The starting design was a helical minibinder of 85 residues, modelled against the lasso peptide biosynthesis B2 protein from Thermoactinomycetaceae.

Target sequence: MGKFCSFLLSYWYLIYFYIEVRRKGLPAVVNIMKGKGQRKKRRWISEPFIVSGYQLACKMHFLNVECLERSLALYQLLSINSYESRFCIGIRYKPFLSHAWVESKIKTIDESDNRNKFHVFLTLPVEGVEDVEYRLSSNSI

Starting design: PDYLEDLIKKIEKFAEEIEKIKESGKPDEDELLSSIQALFSAAQAISKAIENGEISEEELEKNPSIQKYSKKADKYHKELEKIDQ

Structure prediction before any mutation:
Amino acid sequence: MGKFCSFLLSYWYLIYFYIEVRRKGLPAVVNIMKGKGQRKKRRWISEPFIVSGYQLACKMHFLNVECLERSLALYQLLSINSYESRFCIGIRYKPFLSHAWVESKIKTIDESDNRNKFHVFLTLPVEGVEDVEYRLSSNSI
Amino acid sequence: PDYLEDLIKKIEKFAEEIEKIKESGKPDEDELLSSIQALFSAAQAISKAIENGEISEEELEKNPSIQKYSKKADKYHKELEKIDQ
Repeated sequence: MGKFCSFLLSYWYLIYFYIEVRRKGLPAVVNIMKGKGQRKKRRWISEPFIVSGYQLACKMHFLNVECLERSLALYQLLSINSYESRFCIGIRYKPFLSHAWVESKIKTIDESDNRNKFHVFLTLPVEGVEDVEYRLSSNSI
Repeated sequence: PDYLEDLIKKIEKFAEEIEKIKESGKPDEDELLSSIQALFSAAQAISKAIENGEISEEELEKNPSIQKYSKKADKYHKELEKIDQ
């Protein structure tokens, strides 16, 4: 039940984000997520089933989904099940790579170590300029 | 290749736009997100070109703009280390 539900939701979110990022762009997608992701939700799917269903959906998906769509889908899935998480976008220059990822307390999917490797340009929820640049500014005083 | 210089110019353009928007004091979130998406797409195209063997990492590392942003990233991480000490 739980793994199957997680797989179907993940599969649908991968399609949704694949299409909507291309059609409407990232601003429209983020605005929709803010409206839905801010609502308090019950924990419908337990952690092991979220992870296993999501990973299977990514592996079996017919669309060529990339890290951006995969990370958006995972972030949305965790958010509607009331798991704390953070979506990030960054660029690394040595070796050169752009990447989108999710940070979570769920160790099997957590990629928070990427904060040390990438120059982060975006987080959701917005830690924003204040969280990173405030830390840089306040300590220089 | 000619497309590499176009992609690097896009990275430069949108990295500068992102900094400008963040410094403005009245950041328009939609404009910021659009610039981030454009930057990410250009960087992803370069990553795929390297993966496909169409350009070399060495060619990219010699580019002055890439060196500039690599140094900015290094400075960013050094400042984060000071905060976390």

The binder's helix 2 lay across a largely hydrophobic face that included the target's Ile89, Ile91, Phe96 and Phe121, with salt bridges to target Lys34 and Glu66 on either side. Helices 1 and 3 also reached target Phe96, while helix 4 ran past target Tyr93 and His119. All structures and effects described here came from computation, not from experiment. Each round mutated the binder, starting from the template, the best design up to that point.

## Round 1: Lys22Glu and Leu39Ile

Lys22Glu in helix 1 and Leu39Ile in helix 2 made predicted affinity much lower. Lys22 had rested against target Val129, and Leu39 against target Ile91 and Phe121. The variant could not be placed reliably, leaving open whether charge reversal or the β-branched isoleucine was responsible.

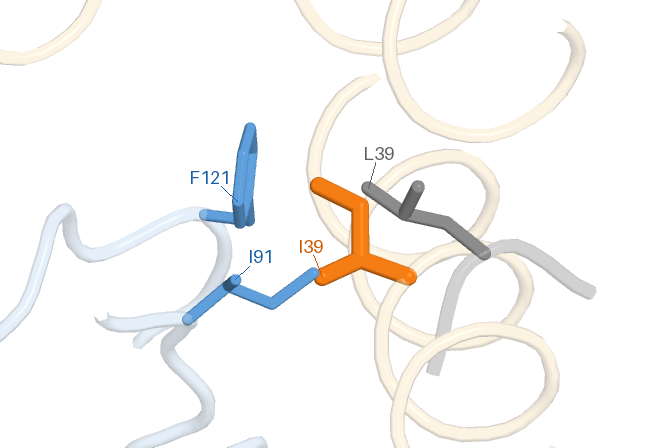
Leu39Ile is overlaid on the template's pose near Ile91 and Phe121, with the old side chain gray, the new one orange and target residues blue. Here and below, any dashes link polar atoms that lie close in one sampled model; the text goes by what most predictions agree on, which may be fewer bonds.

## Round 2: Phe40Lys and Ile50Tyr

Predicted affinity was far lower with Phe40Lys and Ile50Tyr, both in helix 2, and no dependable pose emerged. Phe40 had nestled among target Leu68, Ile89, Ser98, His99 and Ala100, whereas Ile50 only grazed target Phe96. Burying a charge in that pocket was probably costly, although the bulkier tyrosine may have contributed.

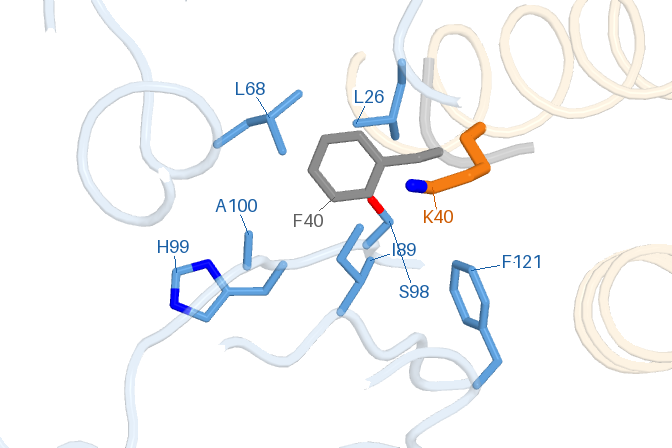
Phe40Lys is shown among target residues including Leu68, Ile89 and Ser98.

## Round 3: Leu33Ile and Lys48Asn

Leu33Ile and Lys48Asn, in helix 2, left predicted affinity about the same, and the template was retained. Ile33 stayed against target Pro27 and Val30, exchanging Leu122 for Leu26. Asn48 gave up the salt bridge to target Glu66, which therefore appeared dispensable.

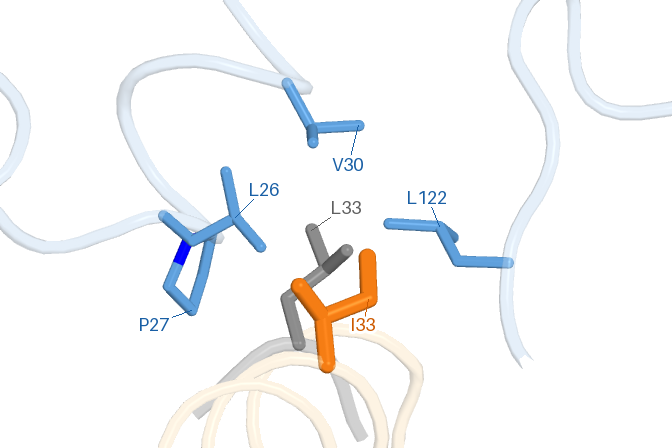
Leu33Ile is shown with target Leu26, Pro27, Val30 and Leu122.

## Round 4: Glu57Gln and Ser70Gln

With Glu57Gln in helix 3 and Ser70Gln in helix 4, predicted affinity was higher, and this variant became the template. Gln57 preserved the contact with target Pro95 and the hydrogen bond to the Phe96 backbone, and now also packed against Phe96. The longer Gln70 reached target Lys94 as well as Tyr93. Fuller coverage of this loop plausibly helped, though neither mutation was tested alone.

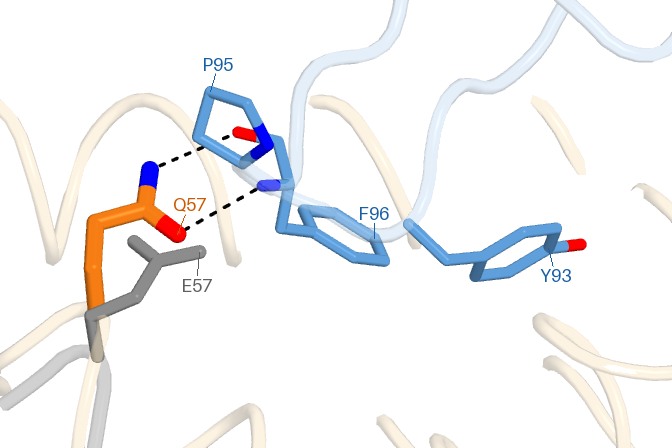
Glu57Gln is shown beside target Tyr93, Pro95 and Phe96.

## Round 5: Phe40Tyr and Ala43Lys

The helix 2 pair Phe40Tyr and Ala43Lys gave much lower predicted affinity. Tyr40 hydrogen-bonded to the backbone of target Ala100 but left Ile89 and His99. Ala43 had fitted against target Ile91 and Phe96, whereas Lys43 merely brushed Leu97. The binder shifted, suggesting that one or both larger side chains did not fit.

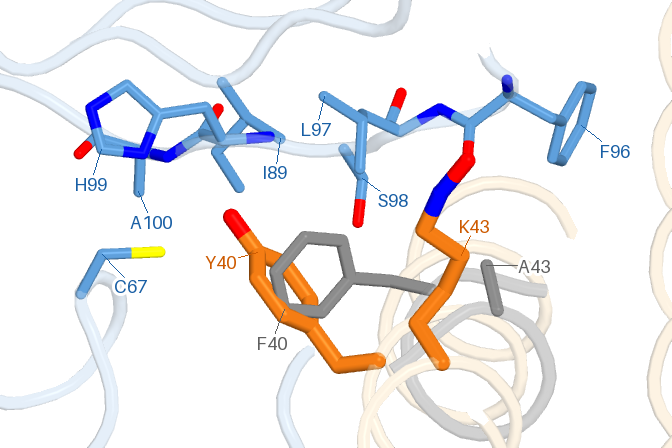
Phe40Tyr and Ala43Lys are shown near target Ile89, Phe96, Leu97 and Ala100, with the old binder overlaid on the new pose.

## Round 6: Glu29Gln and Leu32Met

Glu29Gln and Leu32Met, early in helix 2, lowered predicted affinity. The salt bridge from position 29 to target Lys34 became a hydrogen bond, and Met32 lost leucine's marginal contact with target Tyr134. Weaker electrostatic attraction was the likelier explanation.

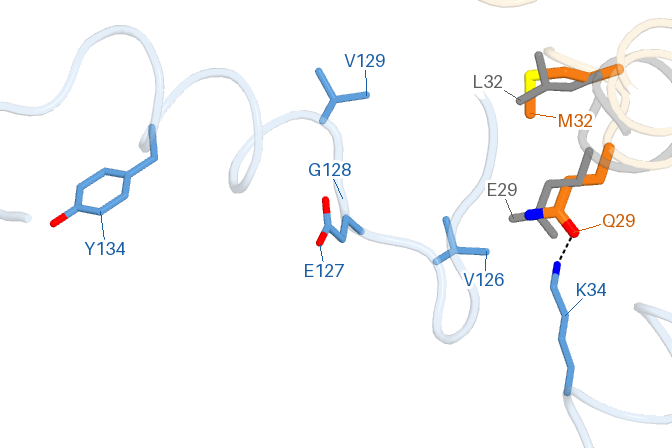
Glu29Gln and Leu32Met are shown with target residues including Lys34 and Tyr134.

## Round 7: Lys48Leu and Leu60Lys

Combining Lys48Leu in helix 2 with Leu60Lys in helix 3 sharply lowered predicted affinity and left the pose uncertain. Since Lys48's salt bridge to target Glu66 had been expendable in round 3, suspicion fell mainly on the charge replacing Leu60, which had packed against target Phe96.

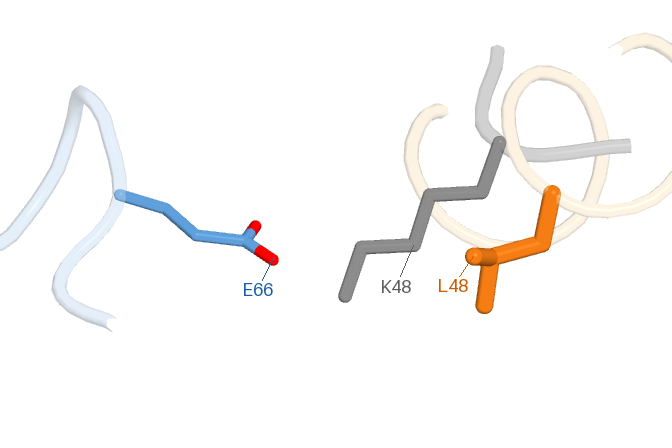
Lys48Leu is overlaid on the template's pose beside target Glu66.

## Round 8: Gln70Leu and Ile83Arg

Predicted affinity dropped steeply after Gln70Leu and Ile83Arg in helix 4. Leu70 touched target Tyr93 but no longer Lys94. Arg83 exchanged target Leu136 for Tyr134 and lay near Arg135, where repulsion was likely. The pose moved, and the binder's His77 lost its hydrogen bonds to the backbone of target Arg115 and Phe118.

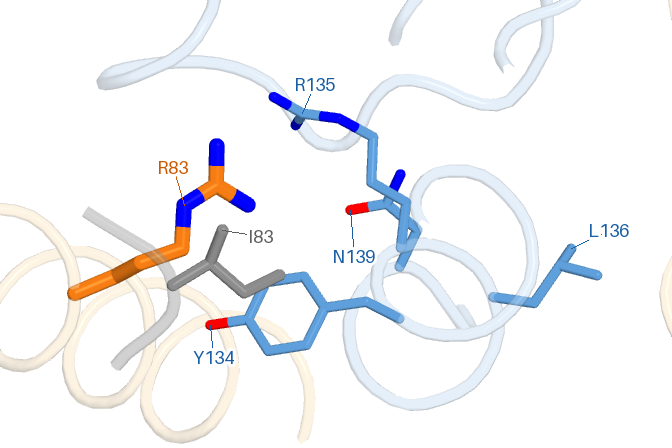
Ile83Arg is shown near target Tyr134, Arg135, Leu136 and Asn139.

## Round 9: Glu19Ala and Glu61Tyr

Glu19Ala in helix 1 and Glu61Tyr in helix 3 yielded far lower predicted affinity. Glu19 had scarcely reached target Ile141. Tyr61 replaced a contact with target Lys94 by packing against Tyr93 and hydrogen-bonding to the Tyr93 and Phe96 backbone. Contacts were lost at binder Ile36, Ala73 and His77, but these changes did not clearly explain so large a drop.

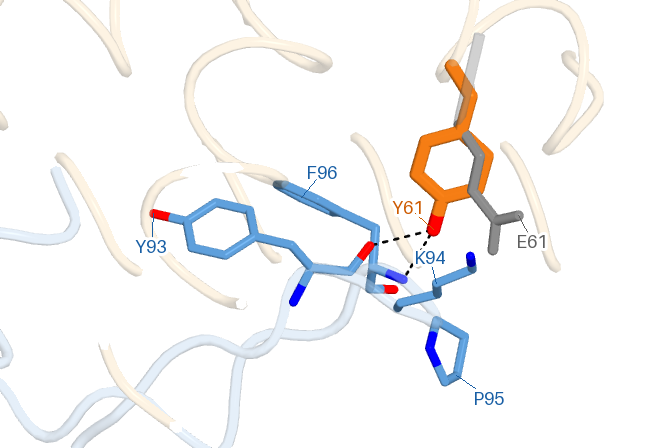
Glu61Tyr is shown beside target Tyr93, Lys94, Pro95 and Phe96.

## Round 10: Glu29Arg and Gln70Glu

For Glu29Arg in helix 2 with Gln70Glu in helix 4, predicted affinity was much lower. Glu70 maintained the contacts with target Tyr93 and Lys94, but Arg29 put a positive charge where glutamate had paired with target Lys34. Together with round 6, this suggested a preference for an acid at position 29.

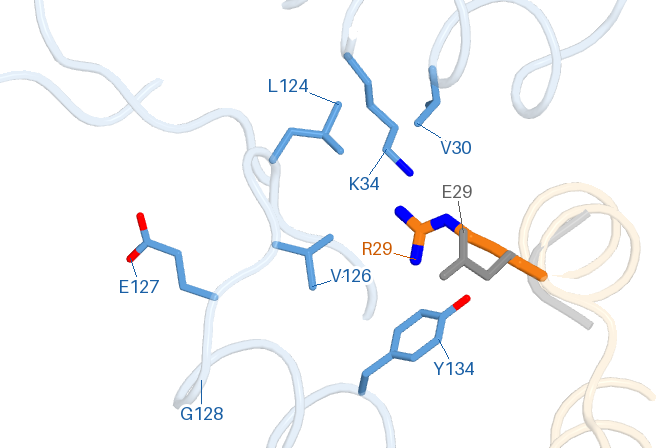
Glu29Arg is shown among target residues including Val30 and Lys34.

## Round 11: Phe40Ser and Gln57Lys

Phe40Ser in helix 2 and Gln57Lys in helix 3 drove predicted affinity far lower, with no trustworthy pose. Serine was presumably too small to fill the pocket by target Leu68 and Ile89. Lysine may also have disturbed the hydrogen bond that Gln57 made to the target's Phe96 backbone.

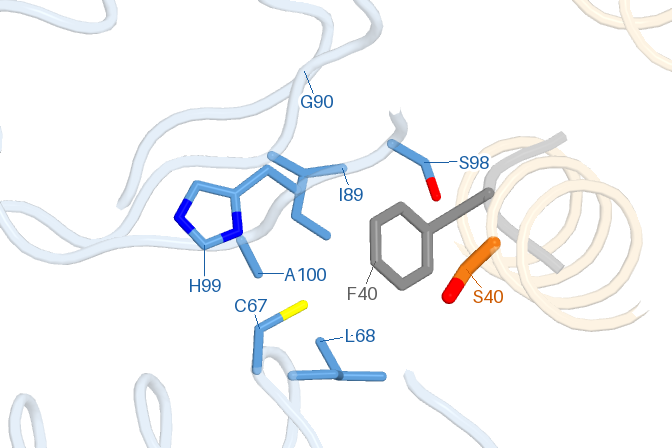
Phe40Ser is overlaid on the template's pose near target Leu68, Ile89, Ser98 and His99.

## Round 12: Leu60Ile and Ile83Ala

Predicted affinity hardly changed with Leu60Ile in helix 3 and Ile83Ala in helix 4, so neither was carried forward. Ile60 still supplied a hydrophobic partner for target Phe96. Ala83 no longer reached target Leu136, implying that this peripheral contact mattered little.

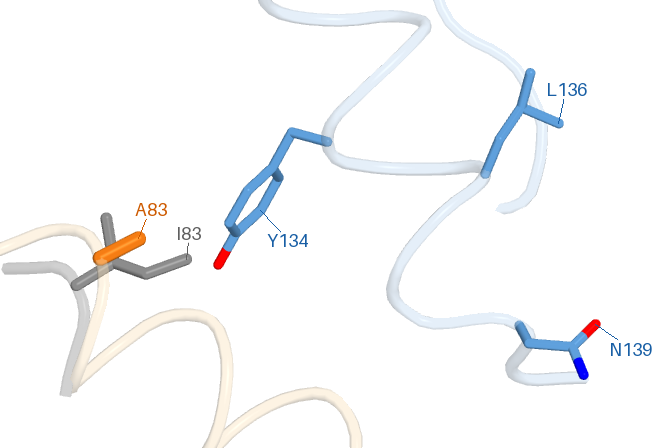
Ile83Ala is shown near target Tyr134, Leu136 and Asn139.

## Round 13: Leu39Ile and Ala43Leu

Leu39Ile and Ala43Leu, a turn apart in helix 2, produced much lower predicted affinity and no reliable pose. Both original residues had contacted target Ile91, with Leu39 also meeting Phe121 and Ala43 meeting Phe96. Because both replacements were hydrophobic, shape or size was the probable difficulty, consistent with rounds 1 and 5.

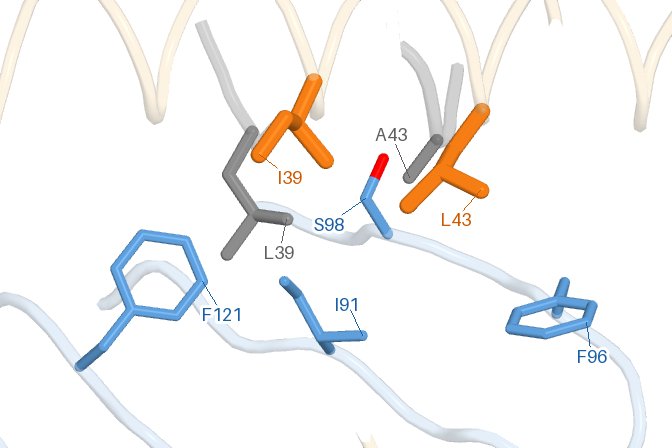
Leu39Ile and Ala43Leu are shown with target Ile91, Phe96, Ser98 and Phe121.

## Round 14: Ser47Asp and Tyr69Gln

Ser47Asp in helix 2 and Tyr69Gln in helix 4 raised predicted affinity, and both entered the template. Ser47 had hydrogen-bonded to the backbone of target Ser98. Asp47 kept that bond, added one to the Ser98 side chain and packed against Leu97 and Ser98. Gln69, like the tyrosine, lay against target Tyr93. The carboxylate's ability to accept several hydrogen bonds offered a plausible explanation, though its effect was not isolated.

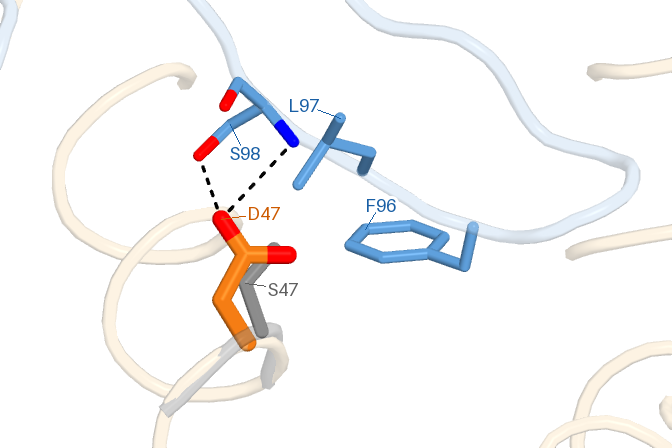
Ser47Asp is shown beside target Phe96, Leu97 and Ser98.

## Round 15: Leu33Ile and Phe40His

Leu33Ile with Phe40His, in helix 2, made no appreciable difference to predicted affinity, and the template stood. Ile33 again traded target Leu122 for Leu26. His40 preserved the pocket contacts and hydrogen-bonded to target Ser98, while the binder's Asp47 lost its bond to that side chain. A compact, flat ring appeared sufficient here.

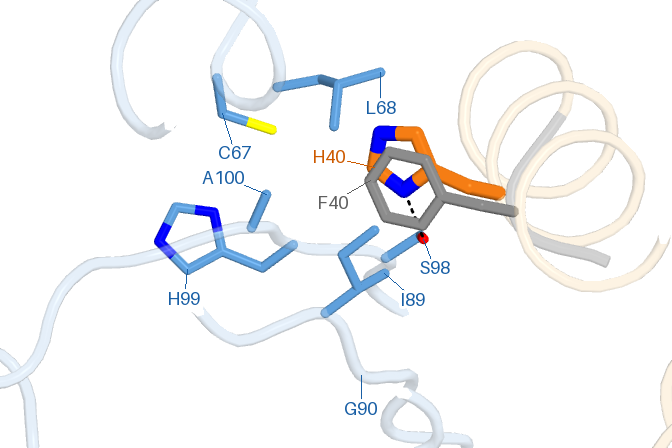
Phe40His is shown among target residues including Leu68, Ile89, Ser98 and His99.

## Round 16: Gln37Glu and Phe40His

Predicted affinity was essentially unchanged by Gln37Glu and Phe40His in helix 2, and they were not adopted. Like glutamine, Glu37 lay against target Gly25 and Leu26 and hydrogen-bonded to the Leu26 backbone. His40 contacted target Leu68, Ile89 and Ser98, this time without His99 or the hydrogen bond.

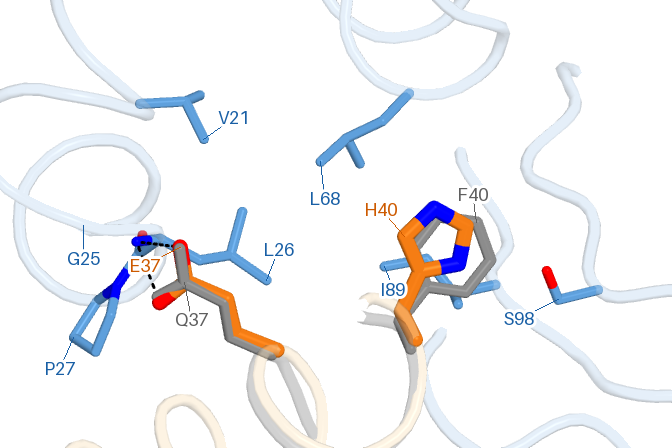
Gln37Glu and Phe40His are shown near target Gly25, Leu26, Leu68, Ile89 and Ser98.

## The resulting design and the target's preferences

The best design came from round 14 and carried Ser47Asp, Glu57Gln, Tyr69Gln and Ser70Gln. Its predicted affinity was higher than that of the starting design, and its interface was modelled with confidence.

Final design: PDYLEDLIKKIEKFAEEIEKIKESGKPDEDELLSSIQALFSAAQAIDKAIENGEISQEELEKNPSIQKQQKKADKYHKELEKIDQ

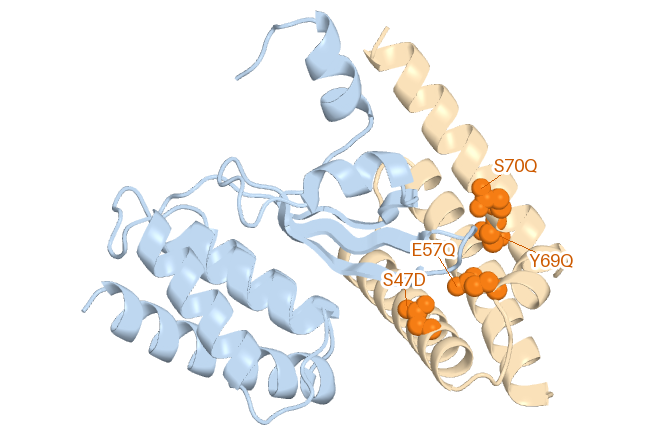
The final complex is shown with the target pale blue, the binder pale orange and the side chains that differ from the start as orange spheres.

With the caveat that mutations always came in pairs, the predictions favored a closely fitted core on helix 2: leucine or isoleucine at 33, leucine at 39, phenylalanine or histidine at 40, and a small alanine at 43. Around it, they favored an acid at 29 facing target Lys34, aspartate at 47 for target Ser98, an aliphatic residue at 60 against target Phe96, and glutamines at 57, 69 and 70 along the target's Tyr93–Phe96 loop. Binder positions 37, 48 and 83 tolerated some change. The predictions argued against lysine at the hydrophobic positions 40, 43 and 60, altered size or branching at 39 and 43, serine or tyrosine at 40, tyrosine at 61, and positive charge beside target Lys34 or Arg135.